# Reading a nanobody interface, swap by swap

The target is an N-acetyltransferase domain-containing protein from Bacteroidota, possibly just one domain of it.

Target sequence: MKEIPHEIRHNEKNMRFEVEEAGEVAHLEYRLYKGDMALMHTEVPSALEGKGVASALVKYAFAYAAAHHLPVMVYCPYVAAFIQRHPEYQAQVDTKNNRS

Starting nanobody, the binder: EVQLVESGGGLVQPGGSLRLSCAASDYTLSTRPMGWYRQAPGKGREFVAAITLDGFAIYADSVKGRFTISRDNSKNTVYLQMNSLRAEDTAVYYCAALGKSRGEPDYWGQGTQVTVSS

This is the structural model for those sequences.
């Protein structure tokens, strides 16, 4: 049995990437900060758990950030754990040491 | 010296297809997200498609369903398959290496012209 791909919606007004299914909404919140995209919070309703939704939201956010030239800052614990499982994404994470 | 070189552009009729390639020298594409951008005459450069290191792709709404970005890390190459081409797709197409720089890509390619005309 295969998981069905989820259509990700970019809610620019509320600074979220979203997946909606059957009236349930999962989201990944971000903020724009000094030319970076800061990933703040991931929320997946219980009805949408176990379908790869959170992972898809994170992958979409990293692709979007790259496409729009926004290094990523990681504040969301789910994203931090995601990067530990997928260390190839570390290359897009902003290192604060470049400011000086 | 890093170089990104696009190829595969040309003149094509509406409804036709083209496949663009972007080959890199002195740069390993597998370590970066990659993207395609385009610039029509008299307009700014706009996003077309991007692909992550592990192959997750996103697209501009204007090309979704018609264009496909892919990568072949063994050939150090990124592709853009363009189907159902329209006159509005006429532009110079640029490959770009992404992921580290703020406000701009890490590297641009030289560009390849795509012209869709009857």

Numbering runs sequentially along each chain, with no antibody scheme. All structures and binding effects here are computed rather than measured, and could be mistaken.

The site centers on a helical face of the target, from K59 to A67, with E88, Y89 and Q92 alongside. The binder's CDR2 loop lies across this face, joined by P33 from CDR1 and Y37 and F47 from the framework. CDR3 reaches the target's H69 and P71 and the acidic pair D36 and D94.

Each mutant is made from, and compared with, the best design so far, called the working design.

## L53H and K100V

Predicted binding by the L53H, K100V mutant surpasses that of the starting design. In CDR2, L53 touches the target's E88, whereas H53 reaches Y89 too, and an unfavorable approach between the binder's D54 and E88, both negative, disappears. In CDR3, K100 only grazes the target's P71 and A91, while the compact V100 settles against Q92. Either swap could be responsible, and both enter the working design.

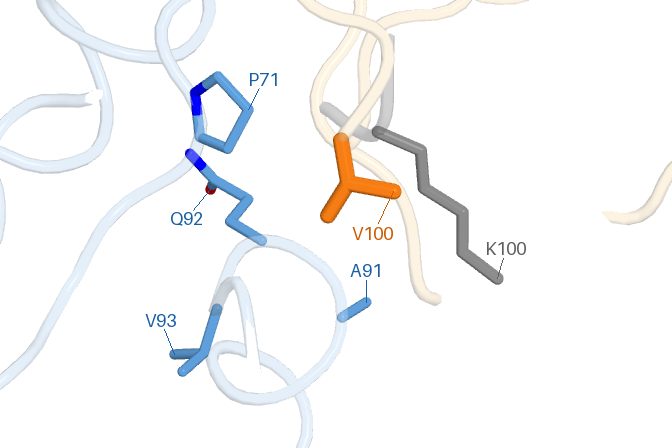
K100V near the target's P71, A91, Q92 and V93, with the old side chain gray, the new one orange and target residues blue. Throughout, dashed lines are the polar contacts of just the one model drawn; the text goes by what most predictions agree on, which may be fewer bonds.

## T52R and G103E

With T52R in CDR2 and G103E in CDR3, binding is probably far looser. No reliable pose emerges, so only the old contacts can guide us. T52 fits against the target's A63 and Y89, where arginine may lack room. G103 makes a backbone hydrogen bond with the target's H69, possibly helped by glycine's flexibility. Neither swap is kept.

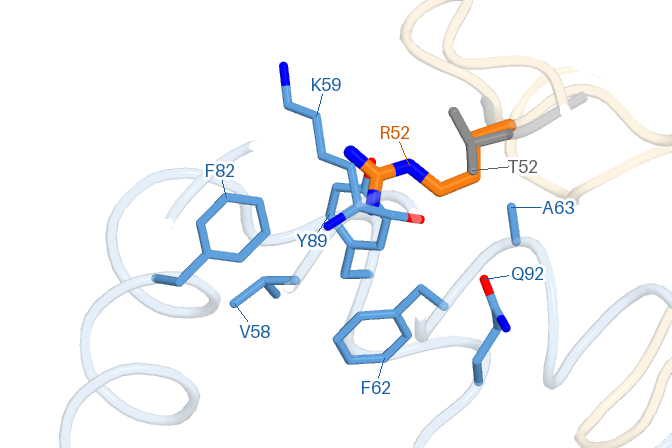
T52R laid onto the earlier pose, near the target's K59, F62, A63 and Y89.

## V100L and P105E

In the modelled complex, the CDR3 mutant V100L, P105E binds much less favorably than the working design. L100 holds the target's Q92 and adds A91, but E105 gives up proline's contact with H69. The binder's D106 hydrogen-bonds to H69 instead, and F47 gains H68, while P33, Y37 and A50 each lose a contact. The disturbance spreads well beyond the swaps, and both are dropped.

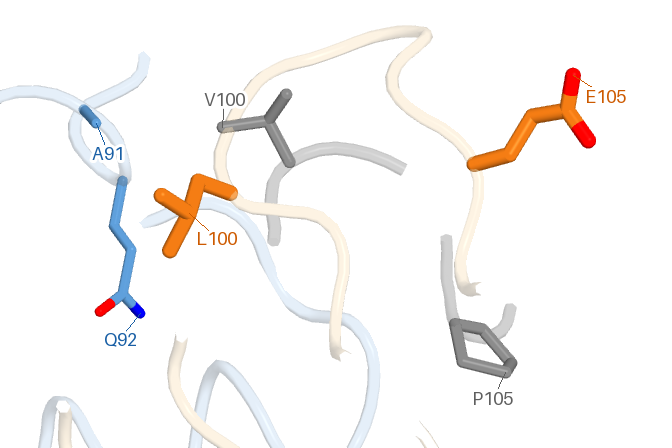
V100L and P105E with the target's A91 and Q92, the old binder laid onto the new pose.

## P105R

When P105R is applied, the hold on the target should weaken sharply. R105 finds no steady partner, D106 again bonds to the target's H69, and P33, Y37 and A50 suffer the same losses. Opposite charges giving such similar pictures suggests that losing proline is the problem: its ring both rests on H69 and restrains the CDR3 backbone. P105 stays.

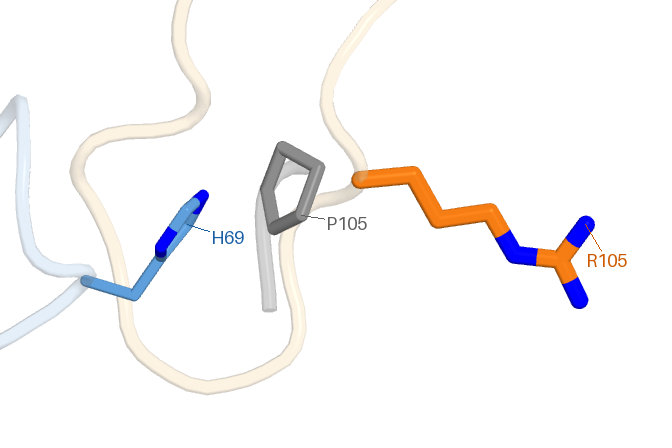
P105R beside the target's H69.

## L98I and R102Q

For L98I with R102Q, both in CDR3, the computed outcome is strongly negative for binding. I98 touches the target's A66 just as leucine does. R102, however, forms salt bridges with the target's D36 and D94, hydrogen-bonds to the K34 backbone and lies along G35 and P71. The shorter, neutral Q102 merely brushes A91, and the pose shifts. The lost charge is the likelier cause, though the swaps are not separated. Both are discarded.

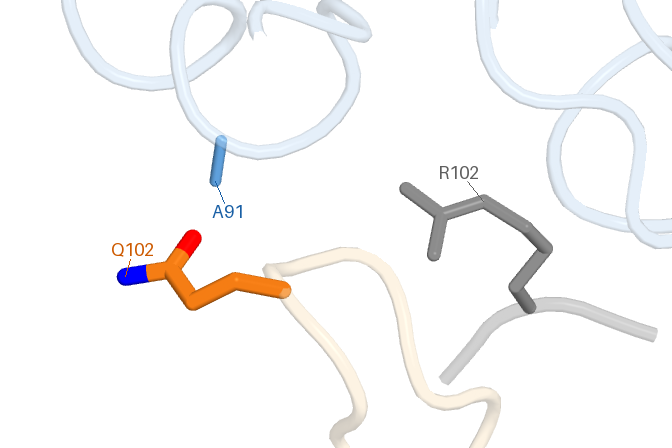
R102Q and the target's A91, the old binder laid onto the new pose.

## H53L

Predicted binding by the H53L mutant trails that of the working design. Restoring leucine in CDR2 keeps the contact with the target's E88 but loses Y89, and the binder's D54 again sits close to E88. This isolates histidine's contribution: its polar, aromatic ring seems better suited to a spot between an acid and a tyrosine. H53 is retained.

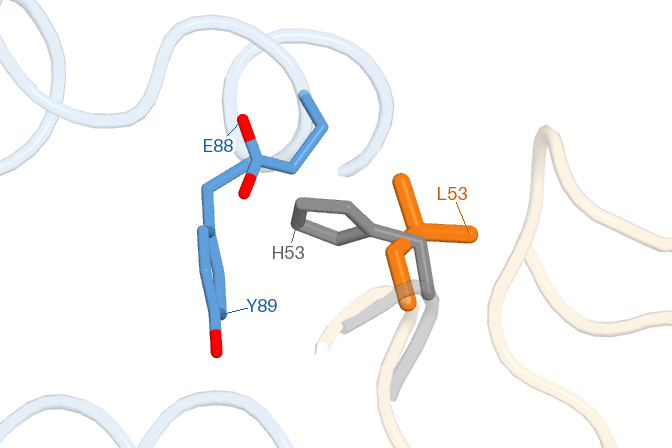
H53L beside the target's E88 and Y89.

## T52W and F56E

The CDR2 mutant T52W, F56E probably binds far more loosely. In the working design, T52 meets the target's A63 and Y89, and F56 covers K59 and Y60. The mutant docks differently, with W52 against the target's R31, A38 and M40, and E56 in a salt bridge with R31. These contacts replace the original fit, perhaps because added bulk or a lost aromatic ring spoils it. Neither swap goes forward.

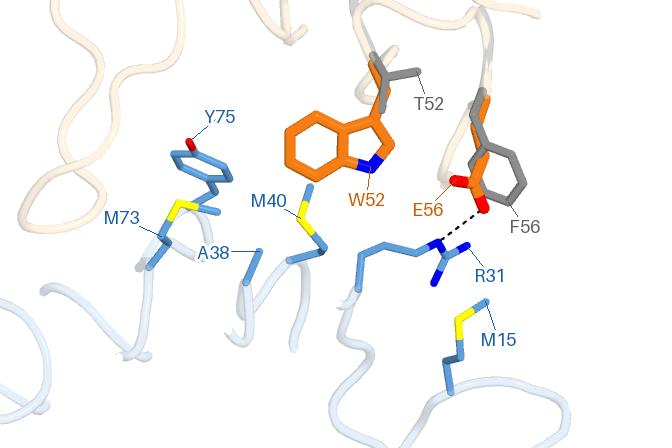
T52W and F56E near the target's R31, A38 and M40, the old binder laid onto the new pose.

## P33F

In the modelled complex, the CDR1 mutant P33F binds more favorably than the working design. Proline reaches only the target's A66 and Q92. Phenylalanine keeps these and extends to F62, A63 and Y89, apparently filling a largely hydrophobic hollow between helices. The binder's L98 also gains a backbone hydrogen bond to Q92, and V100 meets P71.

There are costs: A50 eases away from the target's A67, T52 leaves Y89, and R102 loses its bond to the K34 backbone. The gains seem to outweigh them, and F33 joins the working design.

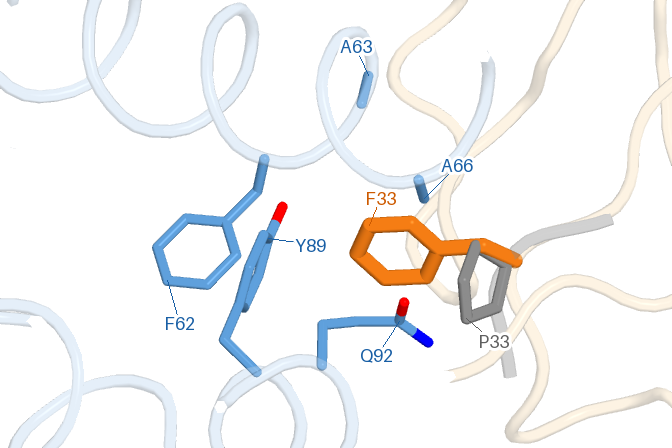
P33F among the target's F62, A63, A66, Y89 and Q92.

## T52L and E104H

With T52L in CDR2 and E104H in CDR3, binding should weaken greatly. L52 keeps the target's A63 and adds K59, but the neighboring D54 loses its hydrogen bond and packing with Y89. E104 only skims the target's H69, and H104 has no lasting contact. Once more D106 takes up H69 as Y37 lets go. Leucine may be crowding CDR2, although an effect of H104 cannot be excluded. Both are set aside.

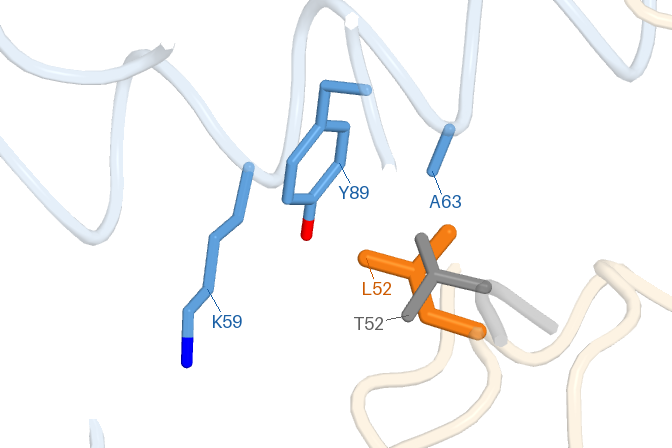
T52L near the target's K59, A63 and Y89.

## F33V and F56G

For F33V in CDR1 with F56G in CDR2, the computed effect on binding is heavily negative, and the model cannot place the binder with confidence. Valine is probably too short to span the hollow from the target's F62 to Y89, and glycine has no side chain to cover K59 and Y60. How the loss divides between them is unknown. Both phenylalanines stay.

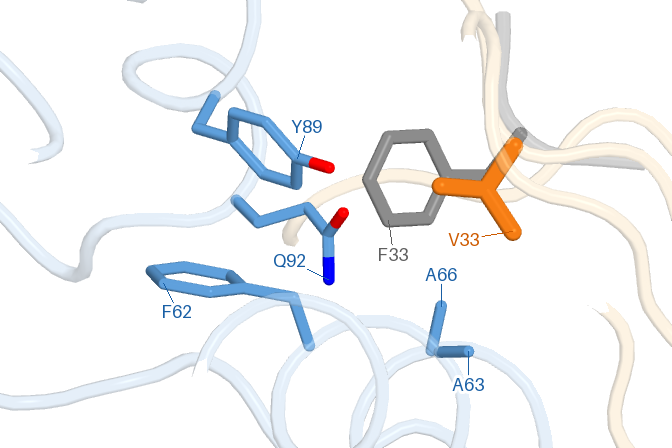
F33V with the target's F62, A63, A66, Y89 and Q92.

## H53W and V100Y

Predicted binding by the H53W, V100Y mutant falls far behind the working design. In CDR2, W53 touches the target's E88 and Y89, as histidine does. In CDR3, Y100 keeps Q92 and trades P71 for A91. The binder's L98 loses its backbone bond to Q92, while R102 regains its bond to K34. These modest changes do not explain so large a drop. Neither swap is adopted.

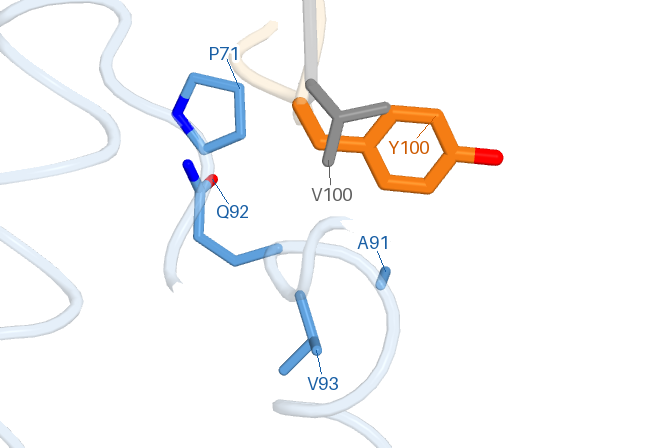
V100Y near the target's P71, A91, Q92 and V93.

## F33L and R102Y

Combining F33L in CDR1 with R102Y in CDR3 probably loosens binding drastically, and no dependable pose is found. Leucine is hydrophobic but lacks the flat ring that F33 lays among the target's F62, A63 and Y89. Tyrosine cannot form arginine's salt bridges with the target's D36 and D94. The working design is unchanged.

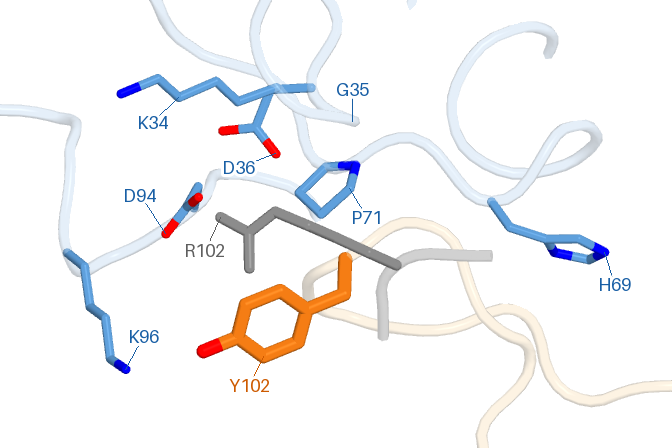
R102Y laid onto the earlier pose, near the target's G35, D36, P71 and D94.

## A50F and D54S

The CDR2 mutant A50F, D54S is modelled to bind much less favorably, again without a trustworthy pose. A50 lightly touches the target's A63 and A67, but that need not mean there is room for a ring. D54 forms a salt bridge with the target's K59 and a hydrogen bond with Y89, and serine lacks the charge and some of the reach. Either could be at fault, and both are rejected.

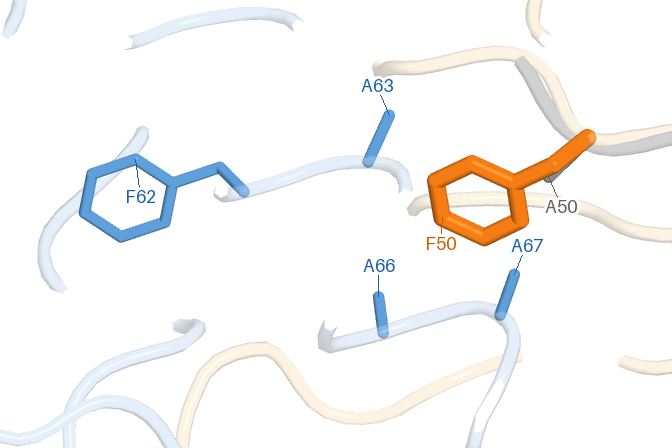
A50F laid onto the earlier pose, near the target's F62, A63, A66 and A67.

## R102Y

When R102Y is applied alone, binding should weaken. The salt bridges with the target's D36 and D94 vanish, and Y102 just brushes P71. Other CDR3 contacts go too: L98 with Q92, V100 with P71, and G103 with H69. Arginine therefore appears to anchor the loop, and it stays. The drop is smaller than when F33L accompanies this swap, implying that F33L adds harm of its own.

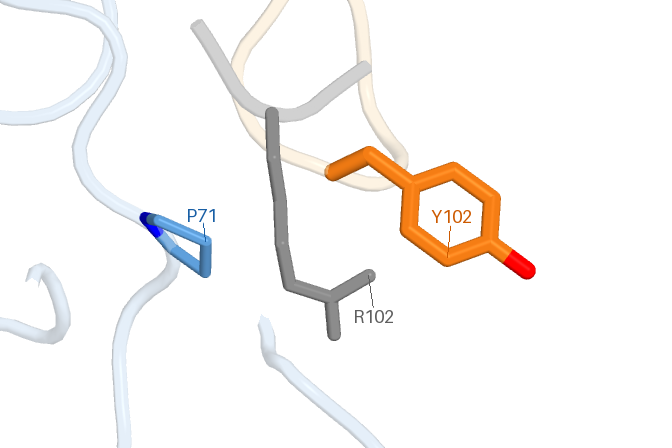
R102Y and the target's P71, the old binder laid onto the new pose.

## F33Y and D54N

For F33Y in CDR1 with D54N in CDR2, the computed outcome is a large loss of binding. Y33 keeps the target's A66 and hydrogen-bonds to Q92, but leaves F62, A63 and Y89, perhaps because its hydroxyl suits the hollow poorly. Neutral N54 holds neither K59 nor Y89, and the binder's T52, H53 and L98 also lose contacts. Both swaps look conservative, yet together they undo much of the interface. Neither is kept.

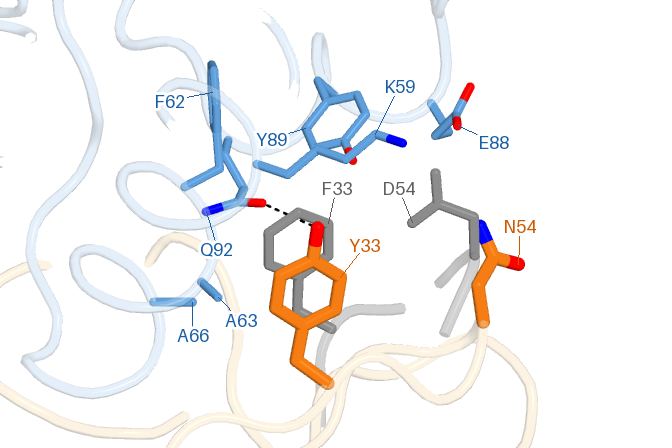
F33Y and D54N near the target's K59, F62, A63, A66, Y89 and Q92.

## T52H

Predicted binding by the CDR2 mutant T52H lags far behind the working design. H52 trades the target's A63 for Y89, while its neighbor H53 loses both E88 and Y89, and L98 loses its bond to Q92. Every larger residue tried at 52 comes with a steep decline, and this lone swap supports the inference that space there is tight. T52 stays.

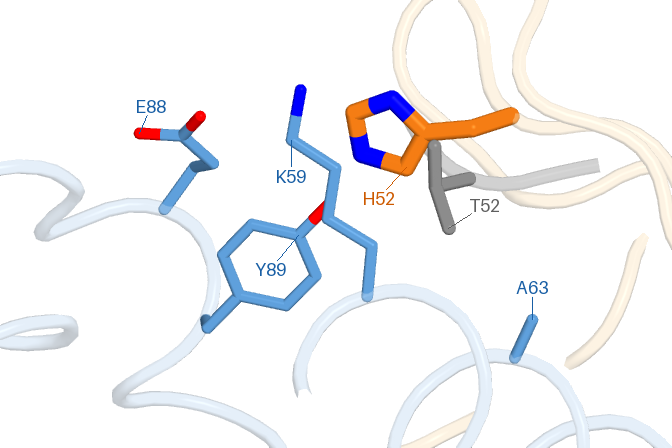
T52H near the target's K59, A63, E88 and Y89.

## What this target wants

The best design carries P33F, L53H and K100V. It is predicted to bind far better than the start, with a confidently modelled interface.

Final sequence: EVQLVESGGGLVQPGGSLRLSCAASDYTLSTRFMGWYRQAPGKGREFVAAITHDGFAIYADSVKGRFTISRDNSKNTVYLQMNSLRAEDTAVYYCAALGVSRGEPDYWGQGTQVTVSS

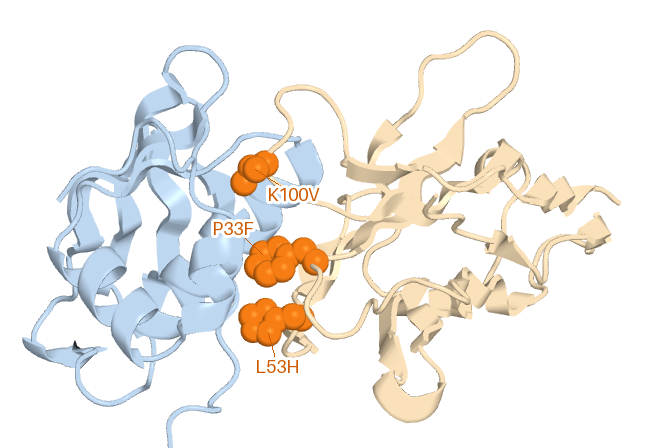
The final complex, with the target pale blue, the binder pale orange and side chains that differ from the start as orange spheres.

On the helical face, the predictions favor phenylalanine at binder position 33, filling the hollow lined by the target's F62, A63, A66, Y89 and Q92. In CDR2 they favor a small threonine at 52 against A63, and histidine at 53 beside E88 and Y89. Aspartate at 54, pairing with K59 and Y89, and phenylalanine at 56, over K59 and Y60, also look valuable, though neither is changed alone. The binder's Y37, F47 and I58 add support along this face but are never varied.

In CDR3, the predictions favor arginine at 102 for the target's D36 and D94, and proline at 105 against H69. The binder's L98, V100 and G103 complete the fit around the target's A66, Q92, P71 and H69, with less direct evidence for each.

The changes to avoid, by these predictions, are added bulk at 52, loss of the charge at 102 and replacement of the proline at 105. Trading away phenylalanine at 33 or the acid at 54 looks risky too, as does a new contact that comes at the expense of its neighbors' grip.